Mutating a minibinder against a nucleotidyltransferase

The target is a nucleotidyltransferase from Pseudomonadota.

Target sequence: MADNIDEAERVEAFVSRFGRLQDTLGDKLLPLYLEAVGERLGAAIDNLDRAEKLRLIPSTDGWLTMRKLRNQMVHEYIEDAVILADALQAGHEFAPTLSAVVENILADMRARGWSDANG

Starting binder sequence: MPDPTSLAGLVAYAEQLKREFDEFIAYLDNNPDEIADAIYAGLDGEEAERDRESAKRRRRAVRDAR

This is the structural model for those sequences.
């Protein structure tokens, strides 16, 4: 019983960390950065497309797929364990890509001479 | 925590989230069945066990391809 609670907390921890990082990047940092480098902001998908063209993310479609899967894990409780397990595996496979977006933004900032803003 | 409404603050916050995320992913890489086991914690009987074994096989295959 306690092990089951601890395991559910680990799934929540993965989903929370993944979601918080992805939401921060997609909803806040990427739009603000795009605006700072002179891009015109539009709808969320347009902003993701521009981030992809700047190579800050590898794929808009991949980003949206992972966001949908993450939302299912957060808001739609497990109705099919295979579907949830597949979503968690897909999220785990996407994890290096998500984490690299931070490095991609930092590298782009350094290439533009903005590394002083980070310290 | 850094101010998430400025560029410098959002970068610092994203770096913090990245560090926490990367640490947790490293934990999962060392415990490849943790996610599958956690998923089935609230599920019933034989159906859940069959689904857990399928998920473990998929995860093991991904790890072995690294």
């Amino acid at each position: 019983m306690a092990d089951n609670i601890d395991e559910a907390e680990r799934v929540e921890a993965f989903v929370s960390r993944f979601g918080r990082l992805q939401d921060t990047l997609g909803d806040k940092l990427l739009p603000l950065y795009l605006e700072a480098v002179g891009e015109r902001l539009g709808a969320a998908i347009d902003n993701l497309d521009r981030a992809e063209k700047l190579r800050l993310i590898p794929s808009t479609d991949g980003w949206l797929t992972m966001r949908k899967l993450r939302n299912q894990m957060v808001h739609e409780y497990i109705e099919d364990a295979v579907i949830l397990a597949d979503a968690l595996q897909a999220g785990h496979e996407f994890a290096p890509t998500l984490s690299a977006v931070v490095e991609n933004i930092l590298a782009d900032m350094r290439a533009r001479g903005w590394s002083d803003a980070n310290g | 925590m850094p101010d998430p409404t400025s560029l410098a603050g959002l970068v610092a916050y994203a770096e913090q989230l990245k560090r926490e995320f990367d640490e947790f992913i490293a934990y999962l890489d060392n415990n490849p069945d943790e996610i599958a086991d956690a998923i089935y914690a609230g599920l019933d009987g034989e159906e859940a066990e069959r689904d857990r074994e399928s998920a473990k096989r998929r995860r093991r295959a991904v790890r072995d391809a690294r």

All structures and binding effects here come from computation, not from measurement.

The first design carries Phe24Leu, in the binder's first helix, where phenylalanine lies against target Arg10, Ala13, Phe14 and Arg17. Applied to the starting binder, the mutation is predicted to favor binding, and this becomes the working design. Leucine keeps all those partners except Arg10, and binder Glu20 gains a salt bridge to target Arg17. The smaller side chain may let its neighbors settle more comfortably.

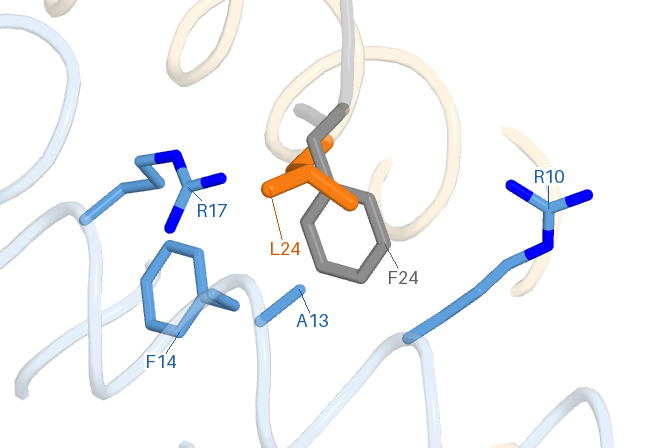
Phe24Leu, with the old side chain in gray, the new one in orange, and target Arg10, Ala13, Phe14 and Arg17 in blue. Only one of the repeated predictions is pictured each time, with dashes for its possible hydrogen bonds; only those that persist from model to model count as bonds in the text.

Lys18Ala shortens a first-helix residue that hydrogen-bonds to target Ser99 and touches Val102 and Glu103. The complex is likely far looser than with the working design, so lysine stays. No reliable binding arrangement emerges, perhaps because alanine offers neither the reach nor the hydrogen bond donor.

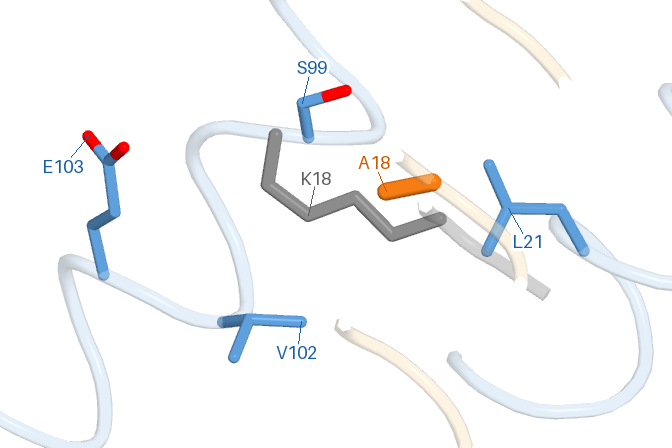
Lys18Ala beside target Ser99, Val102 and Glu103.

Leu28Met changes a residue late in the first helix that rests on target Phe14 and His92. Compared with the working design, it produces equivalent predicted binding and is not kept. Methionine touches the same two rings, suggesting that a similar nonpolar chain serves as well.

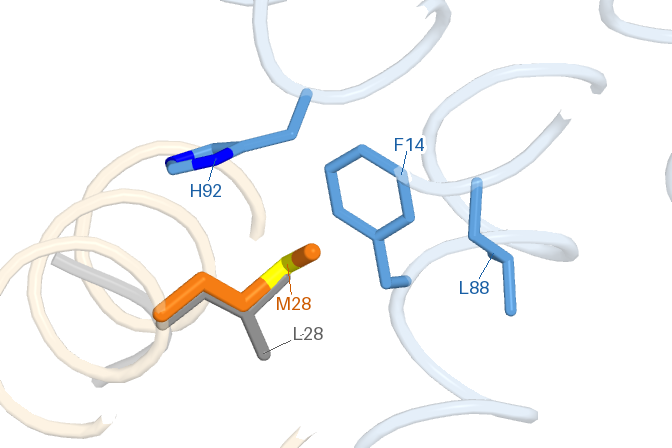
Leu28Met near target Phe14, Leu88 and His92.

Leu28His places a ring at that same contact with target Phe14 and His92. It yields a much looser binder in the prediction, so leucine remains. Histidine keeps both partners and adds a hydrogen bond to His92, but the binder shifts. That bond may not repay the cost of burying a polar group.

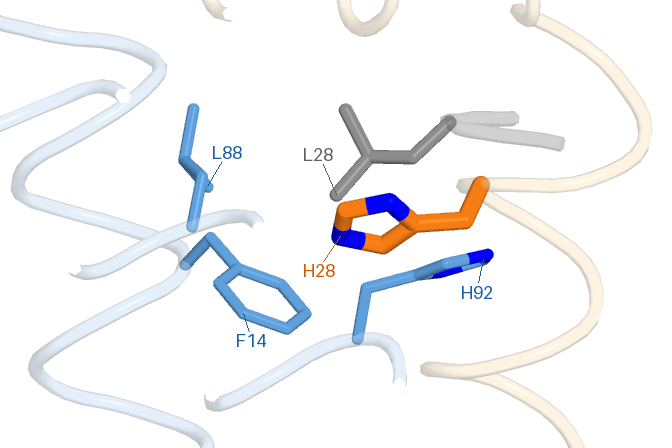
Leu28His near target Phe14, Leu88 and His92.

Asp22Tyr+Leu24Tyr replaces an aspartate hydrogen-bonded to target Ser99 and the leucine against target Ala13, Phe14 and Arg17. The pair is likely a major setback and is dropped. The binder cannot be placed with confidence. Two bulky rings may crowd the interface, though neither can be blamed individually.

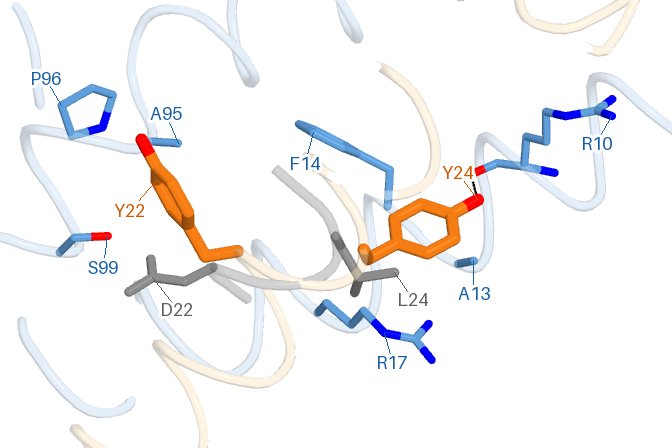
Asp22Tyr+Leu24Tyr with target Ala13, Phe14, Arg17 and Ser99.

Lys18Arg+Ile25Tyr alters the lysine bonded to target Ser99 and a first-helix isoleucine touching target Ala95 and Pro96. This mutant should bind far less avidly than the working design, which stands. Arginine forms a salt bridge with target Glu103 but lacks the Ser99 bond, tyrosine adds target His92, and the binder moves. Either larger side chain could be displacing the helix.

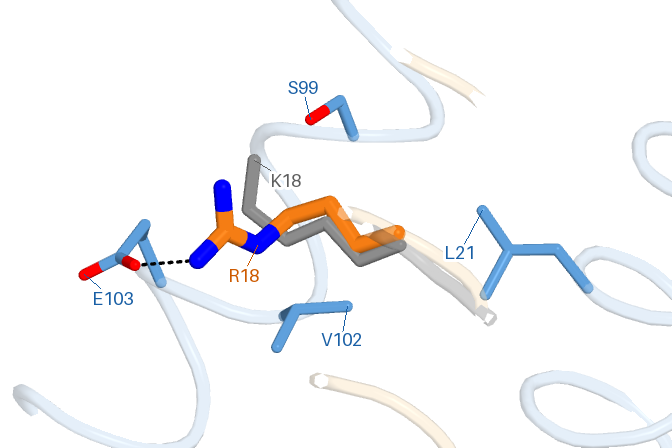
Lys18Arg beside target Ser99, Val102 and Glu103.

Leu17Thr changes a first-helix contact with target Arg20 and Leu21. Applied to the working design, it is computed to be binding-neutral and is not adopted. Threonine retains both partners and adds target Arg17, so this partly polar patch seems not to require a large hydrophobic residue.

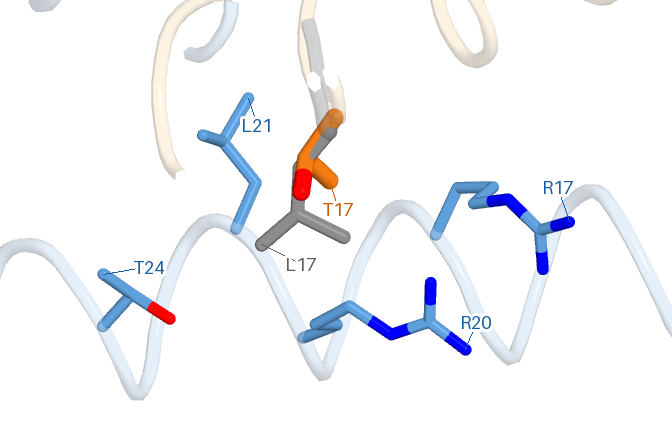
Leu17Thr among target Arg17, Arg20, Leu21 and Thr24.

Leu7Val trims a residue early in the first helix that nestles against target Leu32, Tyr33 and Trp114. The complex is likely looser than with the working design, so leucine is retained. Valine loses Tyr33, probably because it is too short to span this hydrophobic cluster.

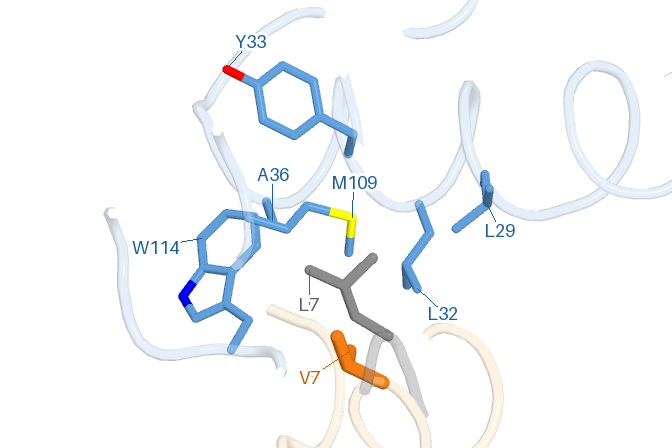
Leu7Val with target Leu32, Tyr33 and Trp114.

Ile39Val+Tyr40Phe lies in the second helix, where isoleucine meets target Ala81, Leu84 and Ala85, and tyrosine only grazes Ala81, Val82 and Ala85. The pair produces tighter predicted binding and enters the working design. Valine keeps the isoleucine's partners, phenylalanine settles onto Ala81 and Val82, and binder Ile25 gains a backbone hydrogen bond to target His92. Shedding a little bulk and a hydroxyl may suit this nonpolar surface, though this design alone cannot separate the effects.

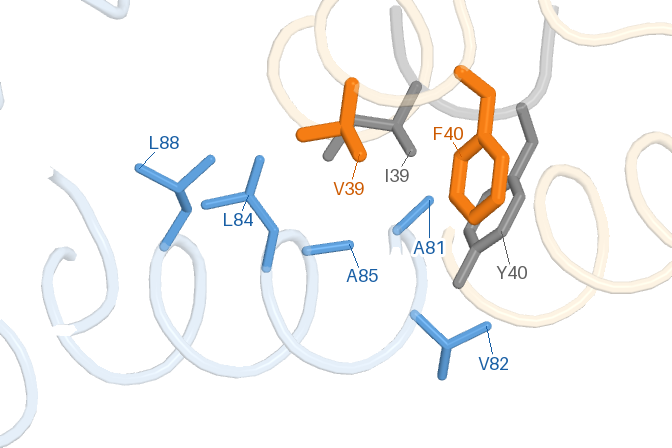
Ile39Val+Tyr40Phe against target Ala81, Val82, Leu84 and Ala85.

Val39Ile restores isoleucine at the contact with target Ala81, Leu84 and Ala85, leaving binder Phe40 in place. It is expected to yield a much looser binder, so valine stays. Isoleucine reaches target Val11 and Leu88 but loses Leu84, and the hydrogen bonds from binder Ile25 to target His92 and binder Tyr27 to target Arg10 disappear. The reversal shows that valine matters alongside Phe40, perhaps because one extra carbon changes how the helices sit.

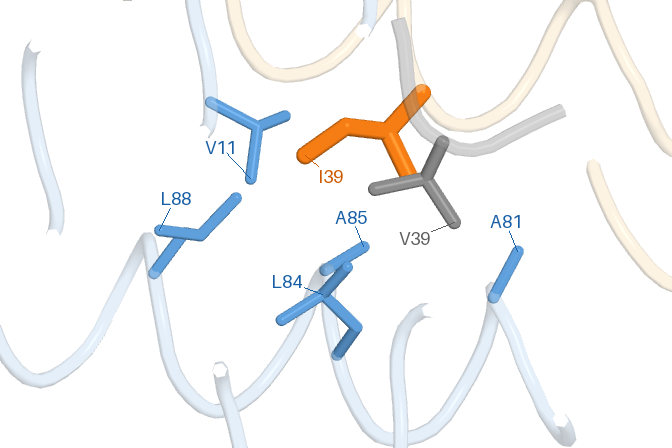
Val39Ile with target Val11, Ala81, Leu84, Ala85 and Leu88.

Phe21Leu replaces a first-helix ring surrounded by target Phe14, Arg17, Phe18, Leu21, Ala95, Leu98 and Ser99. It is likely a wash, and phenylalanine remains. Leucine holds only Phe14, Arg17 and Phe18, and the contacts do not explain why it fares as well.

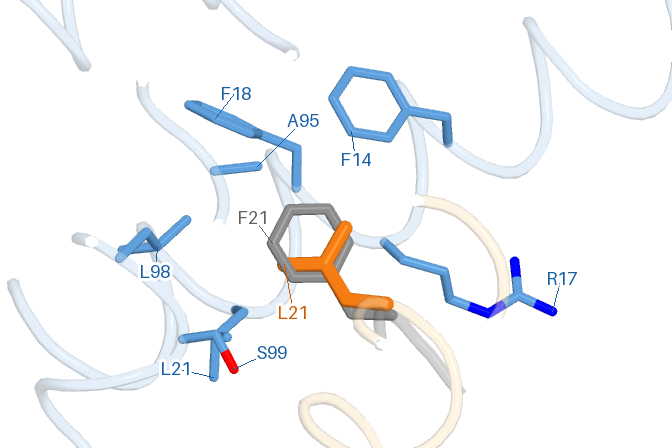
Phe21Leu among target Phe14, Arg17, Phe18, Leu21 and Leu98.

Leu7Lys+Val39Phe changes the leucine now touching target Tyr33 and Trp114, and the valine on target Ala81, Leu84 and Ala85. The mutant should bind less avidly than the working design and is set aside. The binder repositions, with lysine keeping only Trp114 and phenylalanine only Ala85. Charge in a hydrophobic cluster, bulk in a snug site, or both could be responsible.

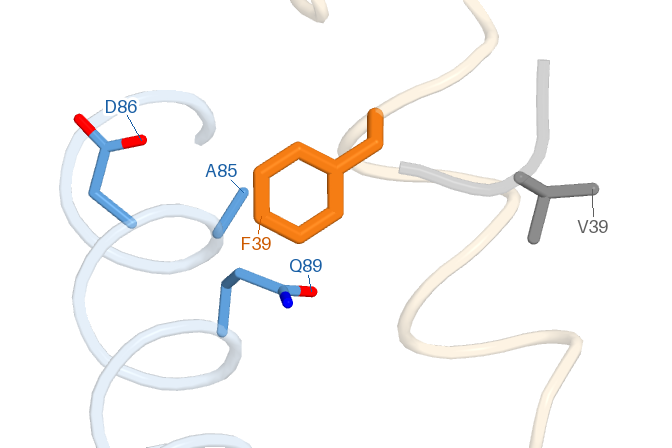
Val39Phe near target Ala85, Asp86 and Gln89, with the old binder overlaid on the new pose.

Leu7Glu+Phe21His alters that same leucine and the ring lying between target Phe14, Phe18, Leu21 and Leu98. Applied to the working design, the pair is predicted to disfavor binding strongly and is discarded. In a shifted complex, glutamate touches only target Trp114, while histidine leaves the target's Phe14 and Phe18 and reaches Val102. Both sites probably prefer nonpolar residues, but their shares of the loss are unknown.

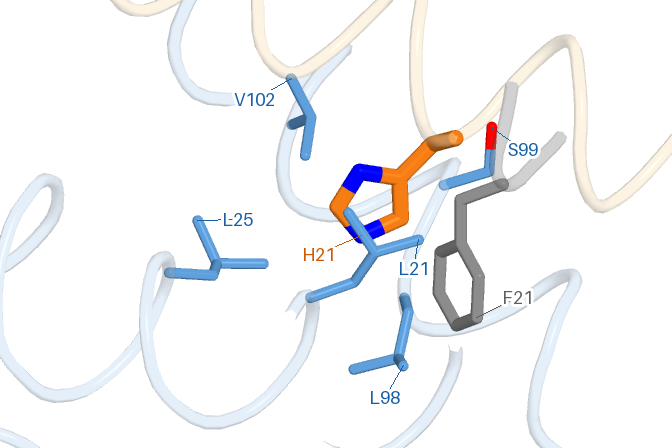
Phe21His near target Leu21, Leu98, Ser99 and Val102, with the old binder overlaid on the new pose.

Ala14Leu+Lys18Met enlarges a first-helix alanine that just brushes target Leu21, Leu25, Leu29 and Val102, and replaces the lysine bonded to target Ser99. The complex is likely looser than with the working design, so neither is kept. Leucine meets target Leu21, Thr24 and Leu29, while methionine preserves the lysine's packing without its hydrogen bond. Crowding or the missing bond may outweigh the added contact.

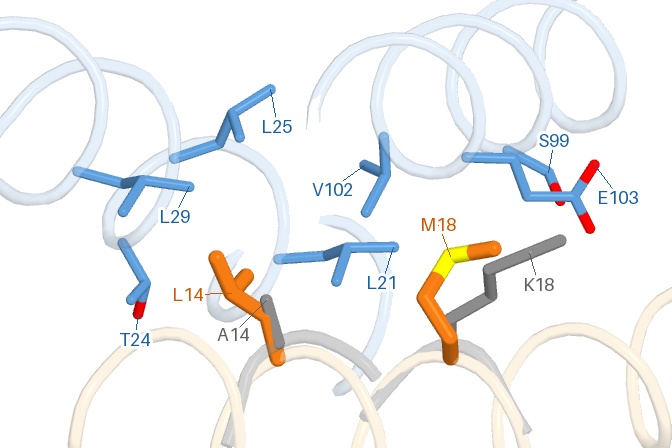
Ala14Leu+Lys18Met with target Leu21, Thr24, Leu29, Ser99 and Glu103.

Ala14Val changes that lightly touching alanine alone. Compared with the working design, it produces looser modelled binding, and alanine stays. Valine contacts target Leu29, but binder Val11 loses that residue and binder Leu7 loses target Tyr33. The same losses accompany leucine here, suggesting that extra bulk pries neighboring contacts apart.

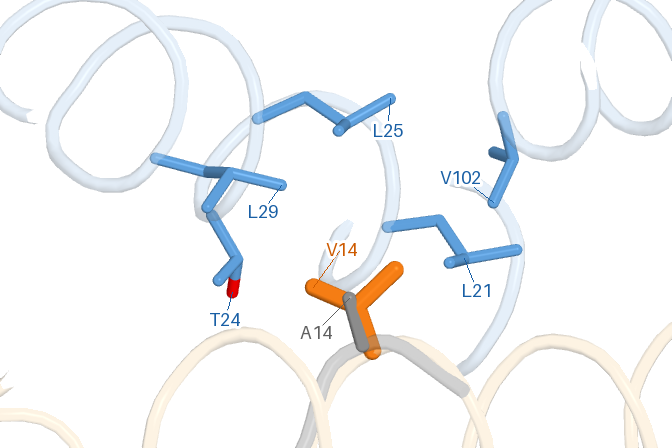
Ala14Val facing target Leu21, Leu25, Leu29 and Val102.

Tyr27Arg+Glu34Lys replaces a first-helix tyrosine hydrogen-bonded to target Arg10 and a second-helix glutamate lying against the like-charged target Glu7. The pair is computed to yield a far looser binder and is rejected. Both new residues touch the same partners, but the Arg10 bond is gone and lysine forms no salt bridge. Positive charge beside Arg10 may cost more than relieving the repulsion at Glu7 saves.

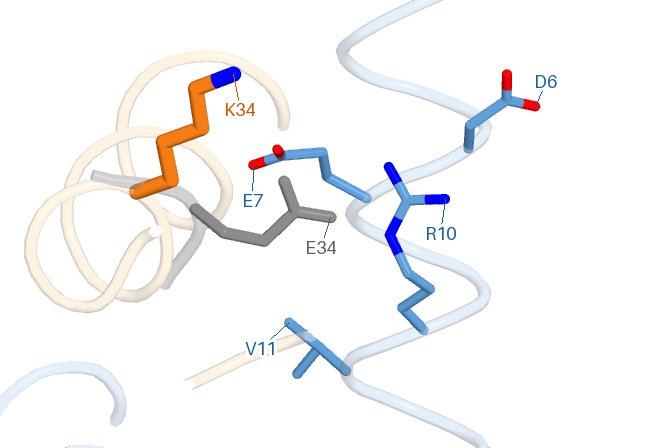
Glu34Lys near target Asp6, Glu7, Arg10 and Val11.

Arg59Phe sits in the third helix, where arginine scarcely reaches target His92. It is likely an improvement and joins the working design. Phenylalanine lies against target Ala85, Leu88 and Gln89, and binder Tyr27 gains a hydrogen bond to target Glu7. The ring probably covers a largely nonpolar patch that arginine leaves unused.

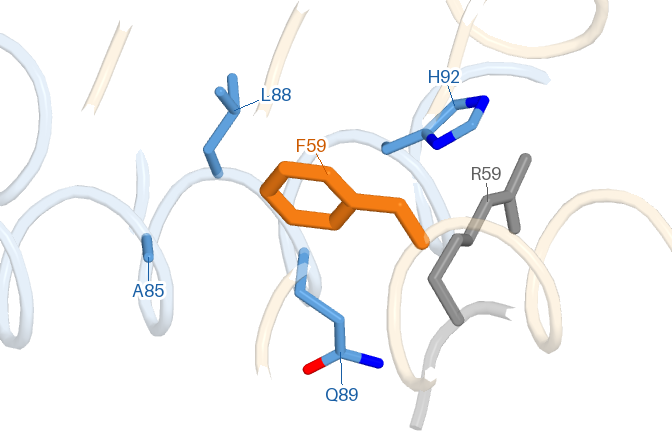
Arg59Phe with target Ala85, Leu88, Gln89 and His92.

The best design overall is Phe24Leu+Ile39Val+Tyr40Phe+Arg59Phe. It has a confidently modelled interface and is predicted to bind far better than the starting binder.

Final sequence: MPDPTSLAGLVAYAEQLKREFDELIAYLDNNPDEIADAVFAGLDGEEAERDRESAKRRFRAVRDAR

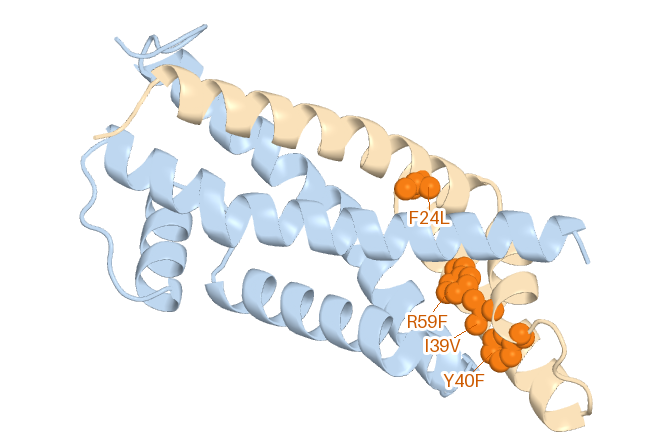
The final complex, with the target in pale blue, the binder in pale orange, and the side chains of Phe24Leu, Ile39Val, Tyr40Phe and Arg59Phe as orange spheres.

Against this target, the predictions favor a first helix with a nonpolar face of carefully matched sizes. That means binder Leu7 reaching target Tyr33 and Trp114, a small alanine at binder position 14, and leucines at 24 and 28 around target Phe14. The binder tolerates threonine at 17, leucine at 21 or methionine at 28. Alongside this face, the favored designs keep hydrogen bonds from binder Lys18 and Asp22 to target Ser99, and from binder Tyr27 to target Arg10.

On the target helix spanning Ala81 to Gln89, the predictions favor a compact valine at binder position 39, accompanied by phenylalanine at 40, and another phenylalanine at 59. They disfavor shortening binder residues 7 or 18, enlarging 14 or 39, and placing histidine at 28. Less certainly, because the mutations come in pairs, they also discourage charge at 7, histidine at 21, tyrosine at 22, 24 or 25, and positive residues at 27 and 34.